# Tuning a minibinder against an Oscillospiraceae relaxase domain

The surface covered by the binder in this study was a patchwork of helix, strand and loop, with aliphatic and aromatic side chains set among polar and charged ones. It belonged to a relaxase/mobilization nuclease domain-containing protein from Oscillospiraceae. All structures and binding effects here were computed rather than measured, and may be mistaken.

Target sequence: MPCLKIVPESYVNSDALDCLVHKYIYPKSHTIGGLSVDPAHAAEQMKLVKQLWYKENGSQLLHFILAFSPWESERIKSAGELMPLAYDICSYFAEDYQIIFGVHCSRTRLWHIHFVVNSVSFTTGERLLRKNSIYLALKYHIQSCLPDGRSIPIYYN

Starting minibinder, 92 residues: NLSNFLNGGYHYTKKSRKKFANKEDDDDDDDDDDDDDDKDDDKKKLKLLKKLVKPVSPVLRELKKIGAENPSLKKEAKRMPRELVFELFAYI

Co-folded model of the target and the binder:
Amino acid sequence: MPCLKIVPESYVNSDALDCLVHKYIYPKSHTIGGLSVDPAHAAEQMKLVKQLWYKENGSQLLHFILAFSPWESERIKSAGELMPLAYDICSYFAEDYQIIFGVHCSRTRLWHIHFVVNSVSFTTGERLLRKNSIYLALKYHIQSCLPDGRSIPIYYN
Amino acid sequence: NLSNFLNGGYHYTKKSRKKFANKEDDDDDDDDDDDDDDKDDDKKKLKLLKKLVKPVSPVLRELKKIGAENPSLKKEAKRMPRELVFELFAYI
């Protein structure tokens, strides 16, 4: 079964989106996508939303990862097979928050999907809260996107 | 079961994905008609977008205020900022 990892990094630096997106997501991912944002211009569009709402300070993003087991990774033949699942997960946020993802296969042949959510809503300017009730709701949404309704473990590092 | 999910690859909200998938496809492939200045075009678009922040930010704040003060308009008051922001991004 896959696991959900909430990256505990605070991401409070003003260049956090640029660094994560341009130096990690784009070069490391086999494929990228997103909702409510152009994935090819994600960092700039997310920062523009922060500027539009006068909320450029504080936490810049939520970074979470869906990691597949070795058994599951052996059965995934390409990044393309994970795209529908990645978009289903994005739909949890996309009505109010911009989100991108990158599908990555590690050197040990383990598949991961990295998700990056803007900390500021484009519809309301509200900040995305980083608390356990939000993470639990995300976990249940991800479980609803998986075929067998399997319970997935959640990790906070 | 995971094999079935991966082979089928469906059961998601098609409405949101279809809109952005079409926009992304249209923008990425067609903009190489003139080969002469993709970097300069991006710089010009970014400068224009930054100039639009100042007049647009008050509109977004008023729309949020309208939704807070008028519960019957709350849904529309969220849709209008969404569309305004998407139109700004479609400009590039």

The model could not place the starting design on the target with confidence. In each round, mutations were made in the template, meaning the best binder so far, and the result was compared with it.

## Round 1: R17Y, L49F, R82V

The combination of R17Y, L49F and R82V was computed to be unfavorable. It put aromatic rings in a binder loop (position 17) and the second helix (49), and a small branched side chain in the third helix (82). Neither version had a reliable pose, so contacts could not explain the loss. The starting design remained the template.

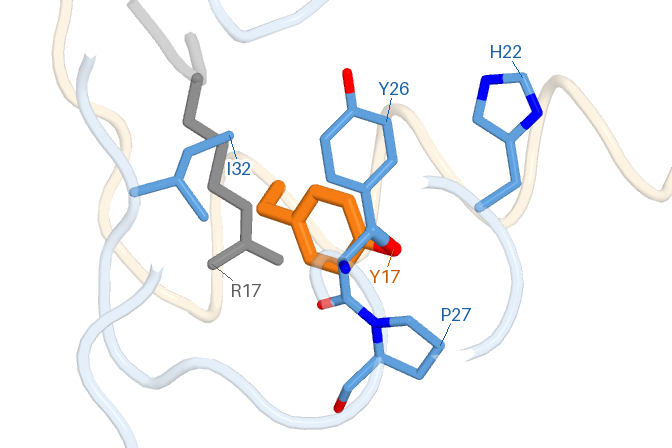
R17Y near target His22, Tyr26, Pro27 and Ile32, with the old binder overlaid on the new pose, the old side chain gray, the new one orange and target residues blue. Dashes in these pictures mark polar contacts in a single prediction; the description keeps to bonds found in a majority of the models.

## Round 2: F20I

With F20I, computed binding went down. A flat ring in a binder loop became a branched aliphatic side chain, but the binder's position stayed uncertain, leaving no interface to interpret. The mutation was dropped.

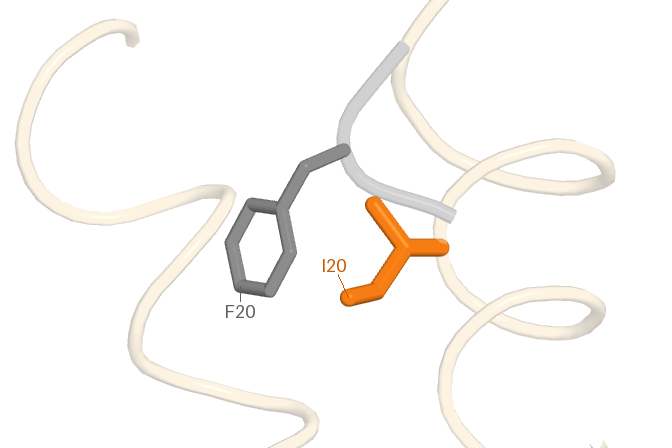
F20I in an overlay of old and new binders, with no target residue near enough to draw.

## Round 3: N1F, R17W, V53K

A binder carrying N1F, R17W and V53K was less likely to bind, by the model. It gained aromatic groups at two loop positions and a positive charge in the second helix. Again no trustworthy pose emerged, and none of the three could be singled out or was kept.

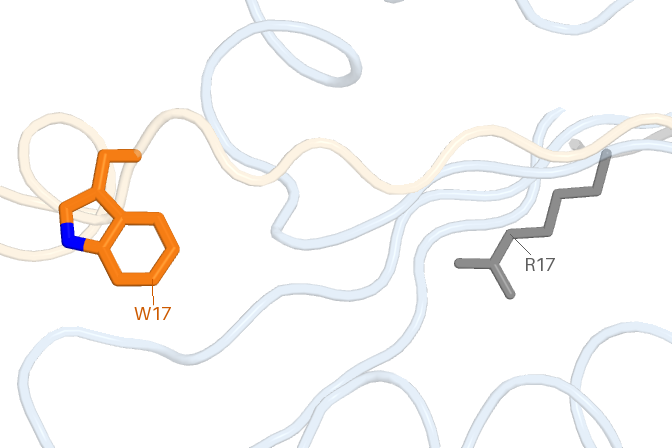
R17W in an overlay of old and new binders, with no target residue within drawing range.

## Round 4: R82Q

R82Q gave a predicted loss. Glutamine kept position 82 of the binder's third helix polar while shortening it and removing its charge. With the pose still unsettled, the reason was unclear, and the template stayed as it was.

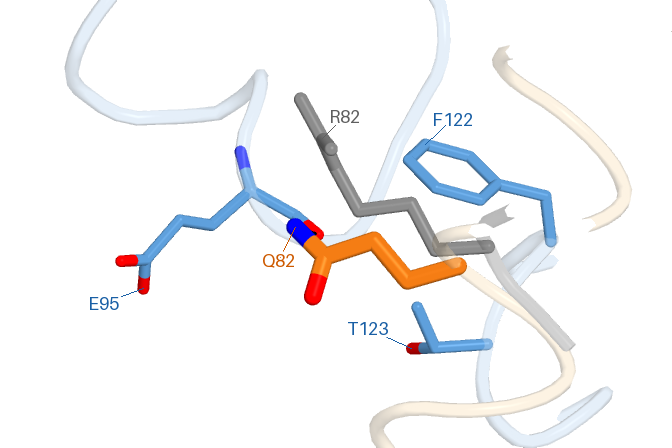
R82Q with target Glu95, Phe122 and Thr123.

## Round 5: P81A

P81A produced a large predicted gain. The binder now took up a confident pose, with Ala81 of its third helix resting against target Thr123. Proline lacks the backbone NH needed for helical hydrogen bonding, whereas alanine suits helices well. The mutation may therefore have steadied the helix while offering a side chain small enough to sit close to the target. This design became the template.

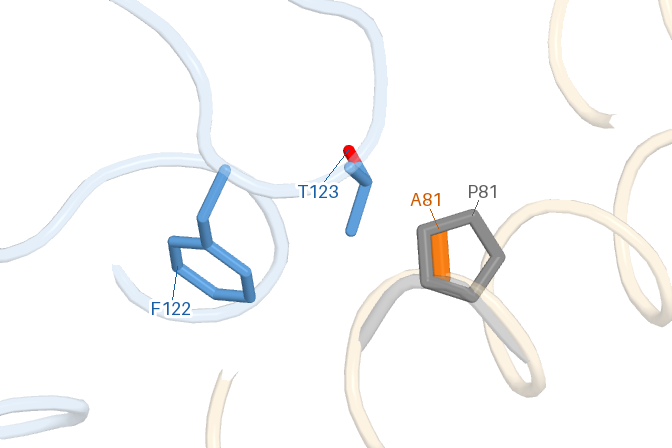
P81A beside target Phe122 and Thr123.

## Round 6: F89M

F89M left computed binding about level. In the binder's third helix, Phe89 had lain against target Gln45, Leu48 and Val49. Met89 touched only Gln45, to which it also made a hydrogen bond involving the backbone. The pose shifted, and binder Val85 reached target Phe122. These new interactions plausibly offset the lost ring packing, but the template kept Phe89.

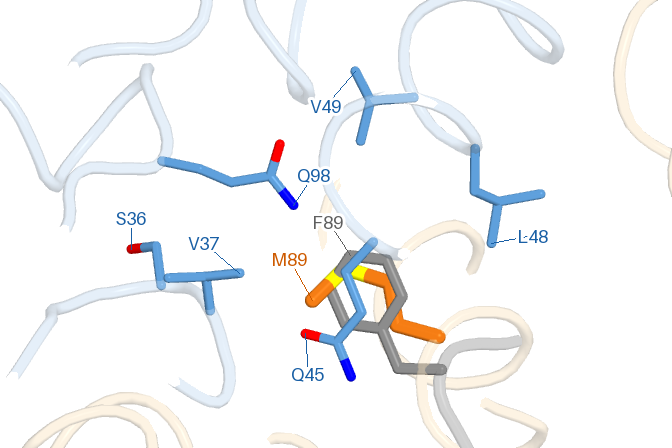
F89M among target Ser36, Val37, Gln45, Leu48, Val49 and Gln98.

## Round 7: L6K, Y10F, H11Y

Together, L6K, Y10F and H11Y made little predicted difference. Binder position 6, in the first helix, and position 11, in a loop, had no lasting target contact before or after. Binder Tyr10 had only grazed target Pro39, and Phe10 lost that touch as the pose moved. So little interface was involved that a neutral result made sense, and the set was not adopted.

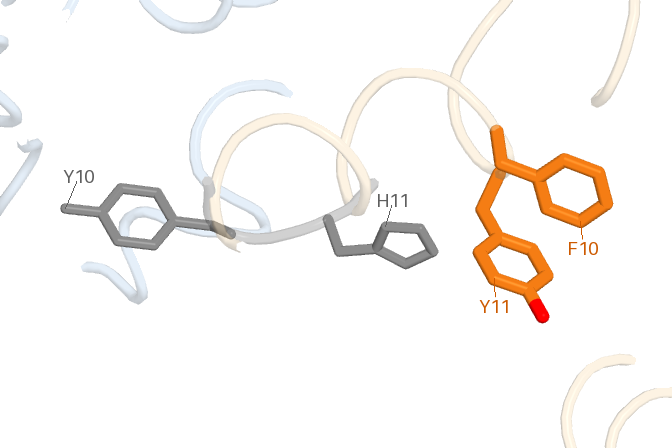
Y10F and H11Y in an overlay of old and new binders, with no target residue close enough to show.

## Round 8: S57Q, R82F, F89H

S57Q, R82F and F89H were expected to hurt badly as a set, and the confident pose disappeared. In the template, binder Ser57 of the second helix had hydrogen-bonded to the backbone of target Leu52 and touched Tyr54. Binder Arg82 had leaned on target Phe122, and Phe89 had covered target Gln45, Leu48 and Val49.

A longer glutamine might not fit where serine met the backbone, phenylalanine was stiffer than arginine, and histidine brought polarity to a largely greasy patch. Any of these could have contributed, and all were discarded.

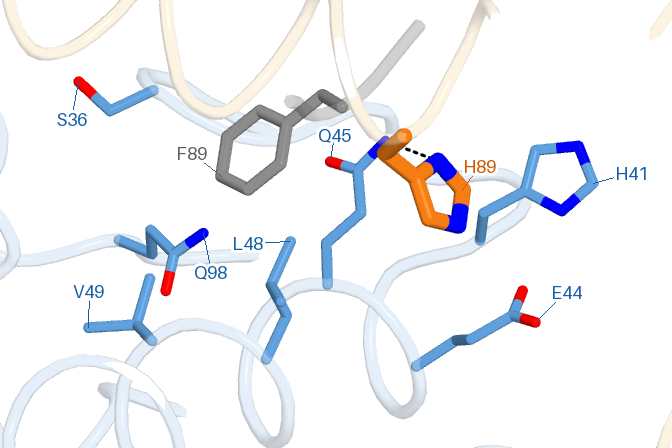
F89H with target Ser36, His41, Glu44, Gln45, Leu48, Val49 and Gln98.

## Round 9: I92V

I92V was computed to be roughly neutral. Ile92, the binder's last residue, had nestled against target His41, Glu44, Gln45 and Leu48. In a shifted pose, the shorter valine held on to Glu44 and Gln45 alone. A smaller branched hydrophobic group apparently sufficed here, though it offered no advantage and the template retained Ile92.

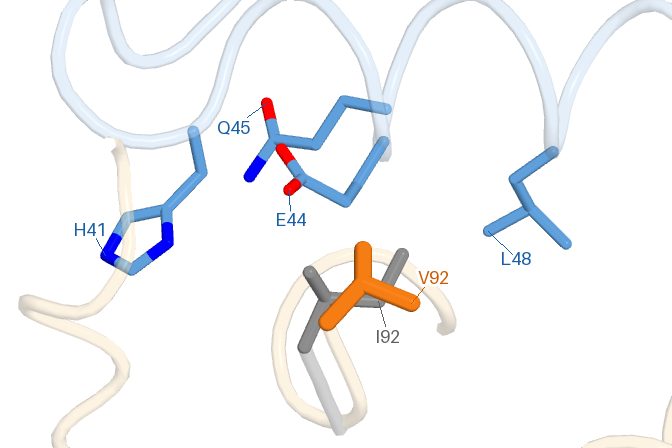
I92V next to target His41, Glu44, Gln45 and Leu48.

## Round 10: A81L

Computed binding fell sharply with A81L. Binder Leu81 kept alanine's contact with target Thr123 and also reached Trp53, but the pose moved. Binder Val53 met target Gln51, and binder Arg61 formed hydrogen bonds to the backbone of target Leu52 and Trp53. Meanwhile, binder Lys64 moved away from the like charge of target Lys55, and binder Lys78 lost its packing against target Thr124.

Several of those changes looked helpful, which showed how misleading added contacts can be. Leucine was probably too bulky to let the third helix sit as it had, and Ala81 stayed.

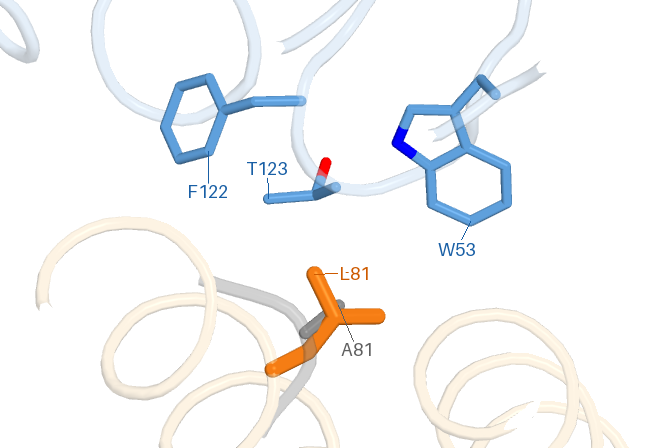
A81L with target Trp53, Phe122 and Thr123.

## Round 11: I92Q

I92Q made the design less likely to bind, by the model. Binder Gln92 touched only target His41, giving up Glu44, Gln45 and Leu48. As the binder shifted, its Arg61 met target Tyr54, but its Val85 came off target Leu52. Since valine had been tolerated at position 92, the likely trouble was the swap of a compact hydrophobic group for a flexible polar one. It was not carried forward.

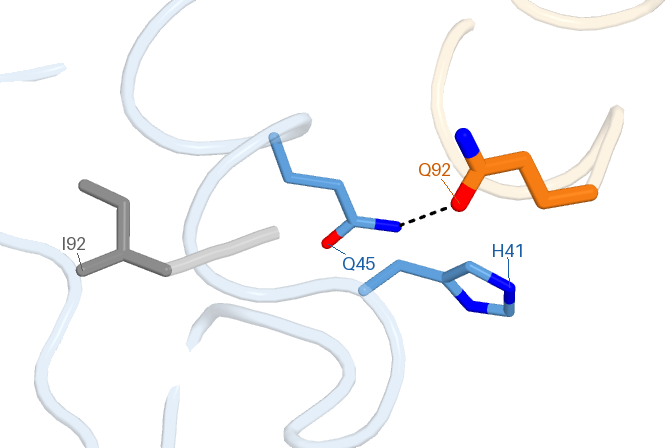
I92Q near target His41 and Gln45 in an overlay of old and new binders.

## Round 12: L60V

L60V was computed to be strongly unfavorable. Like leucine, Val60 in the binder's second helix contacted target Leu52 and Trp53, but the pose changed around it. Binder Val53, Ser57 and Arg61 gained packing against target Gln51, Leu52 and Trp53, respectively. Elsewhere, binder Ala81 left target Thr123, and binder Ile92 left target Glu44 and Leu48.

Valine is shorter and less suited to helices, so it may have drawn the second helix inward at the expense of the third. The template kept Leu60.

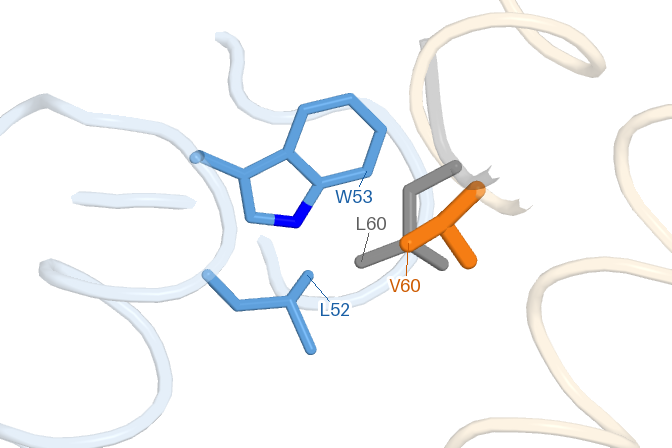
L60V against target Leu52 and Trp53.

## Round 13: R61H, K64H, F89M

R61H, K64H and F89M together were expected to help. In the binder's second helix, Arg61 had only brushed target Trp53, whereas His61 lay against both Trp53 and Tyr54 in the adjusted pose. Binder Lys64 had made a salt bridge with target Glu126 and a hydrogen bond to the backbone of Thr124, but it also sat near positively charged target Lys55. His64 gave up both bonds and that repulsion, while still touching Trp53 and Thr124 and now packing against Glu126. Binder Met89 again traded contact with target Leu48 and Val49 for a backbone-mediated hydrogen bond with Gln45.

Compact, mostly neutral rings may have suited this aromatic patch better than long cations. F89M had been neutral alone, which hinted at the histidines, but neither was tested separately. All three mutations entered the template.

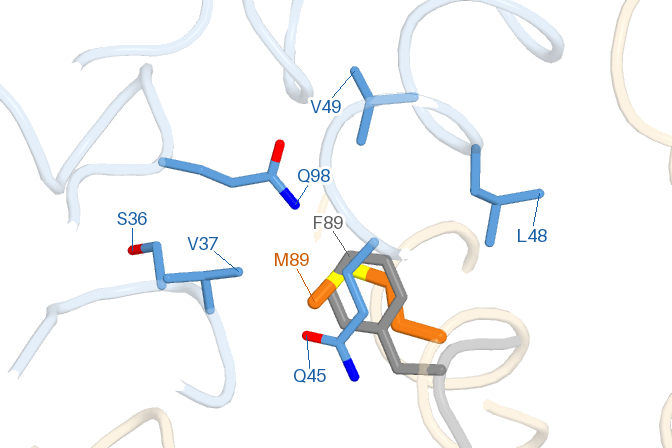
F89M surrounded by target Ser36, Val37, Gln45, Leu48, Val49 and Gln98.

## Round 14: D26E

D26E had essentially no predicted effect. It lengthened an acidic side chain in a binder loop, and neither form engaged the target steadily. The template was left unchanged.

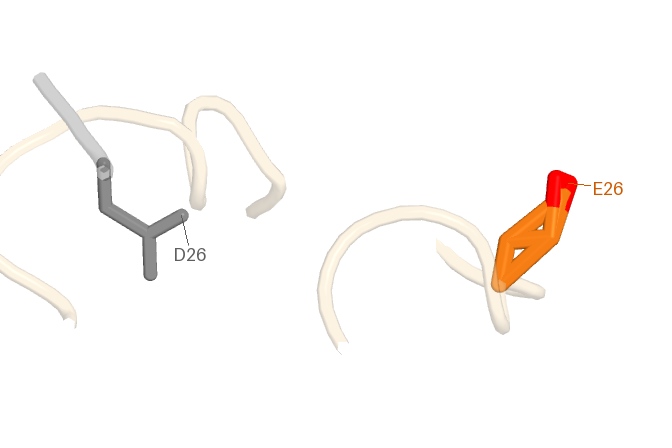
D26E in an overlay of old and new binders, with no target residue nearby to draw.

## Round 15: T13I, D40K, I92V

Combining T13I, D40K and I92V brought a predicted loss. Binder positions 13, in a loop, and 40, in the second helix, made no stable target contact in either form. The pose shifted, and Val92 again kept target Glu44 and Gln45 while releasing His41 and Leu48. That trade had been harmless on the earlier template, so the contacts did not readily explain the decline. The set was dropped.

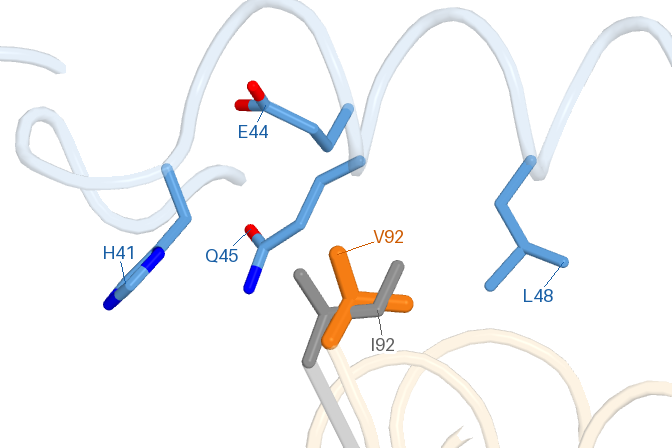
I92V with target His41, Glu44, Gln45 and Leu48.

## Round 16: K23N, K78Y, I92M

With K23N, K78Y and I92M, computed binding went down steeply. Binder loop position 23 had no steady target contact either way. In the third helix, Lys78 had formed a salt bridge with target Asp96 and touched Thr123 and Thr124, while Tyr78 kept only Thr124. Binder Met92 retained target Glu44 and Gln45 but lost His41 and Leu48.

The pose also moved, separating binder His64, Ala81 and Val85 from target Glu126, Thr123 and Leu52, respectively. The missing salt bridge was a plausible cause, although it was never isolated. None of the three was kept.

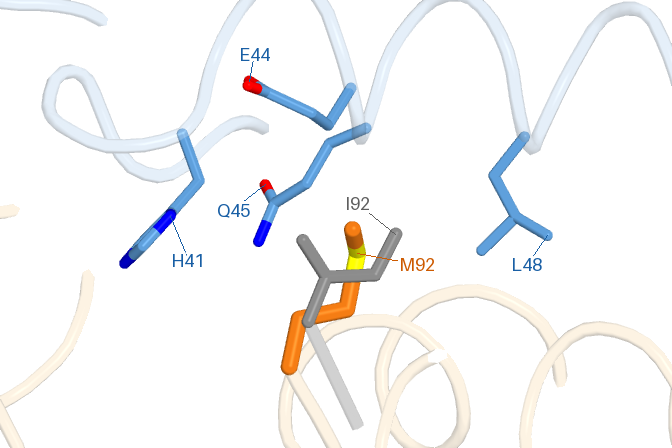
I92M beside target His41, Glu44, Gln45 and Leu48.

## The resulting design

The best design came from round 13 and carried R61H, K64H, P81A and F89M. It had a confident modelled interface and was predicted to be far more likely to bind than the start.

Final sequence: NLSNFLNGGYHYTKKSRKKFANKEDDDDDDDDDDDDDDKDDDKKKLKLLKKLVKPVSPVLHELHKIGAENPSLKKEAKRMARELVFELMAYI

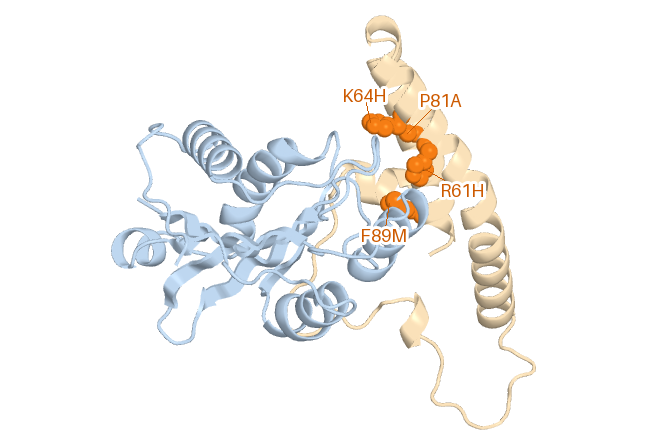
The whole final complex, with the target pale blue, the binder pale orange and side chains that differ from the start as orange spheres.

## What this target wants

The predictions favored a binder whose second and third helices enclosed target Leu52 with aliphatic side chains: Val53, Val56, Leu60, Val85 and Leu88. Position 60 did much better with leucine than valine. Alongside them, binder Ser57 hydrogen-bonded to the target backbone, while His61 and His64, favored as part of a combination, lay against target Trp53.

Facing the target loop from Phe122 to Thr124, the model preferred a small, helix-friendly alanine at binder position 81. Binder Arg82 and Phe86 covered target Phe122, and Lys78 supplied a positive charge for target Asp96. Near target Gln45, position 89 accepted phenylalanine or methionine, and position 92 suited a branched hydrophobic residue, either isoleucine or valine.

The predictions argued against proline or bulky leucine at binder position 81, shortening Leu60, and polar glutamine at 92. Replacing Ser57, Lys78 or Arg82 also looked risky, though in the placed binder these were changed only in combinations. Mutations away from the interface brought no predicted benefit.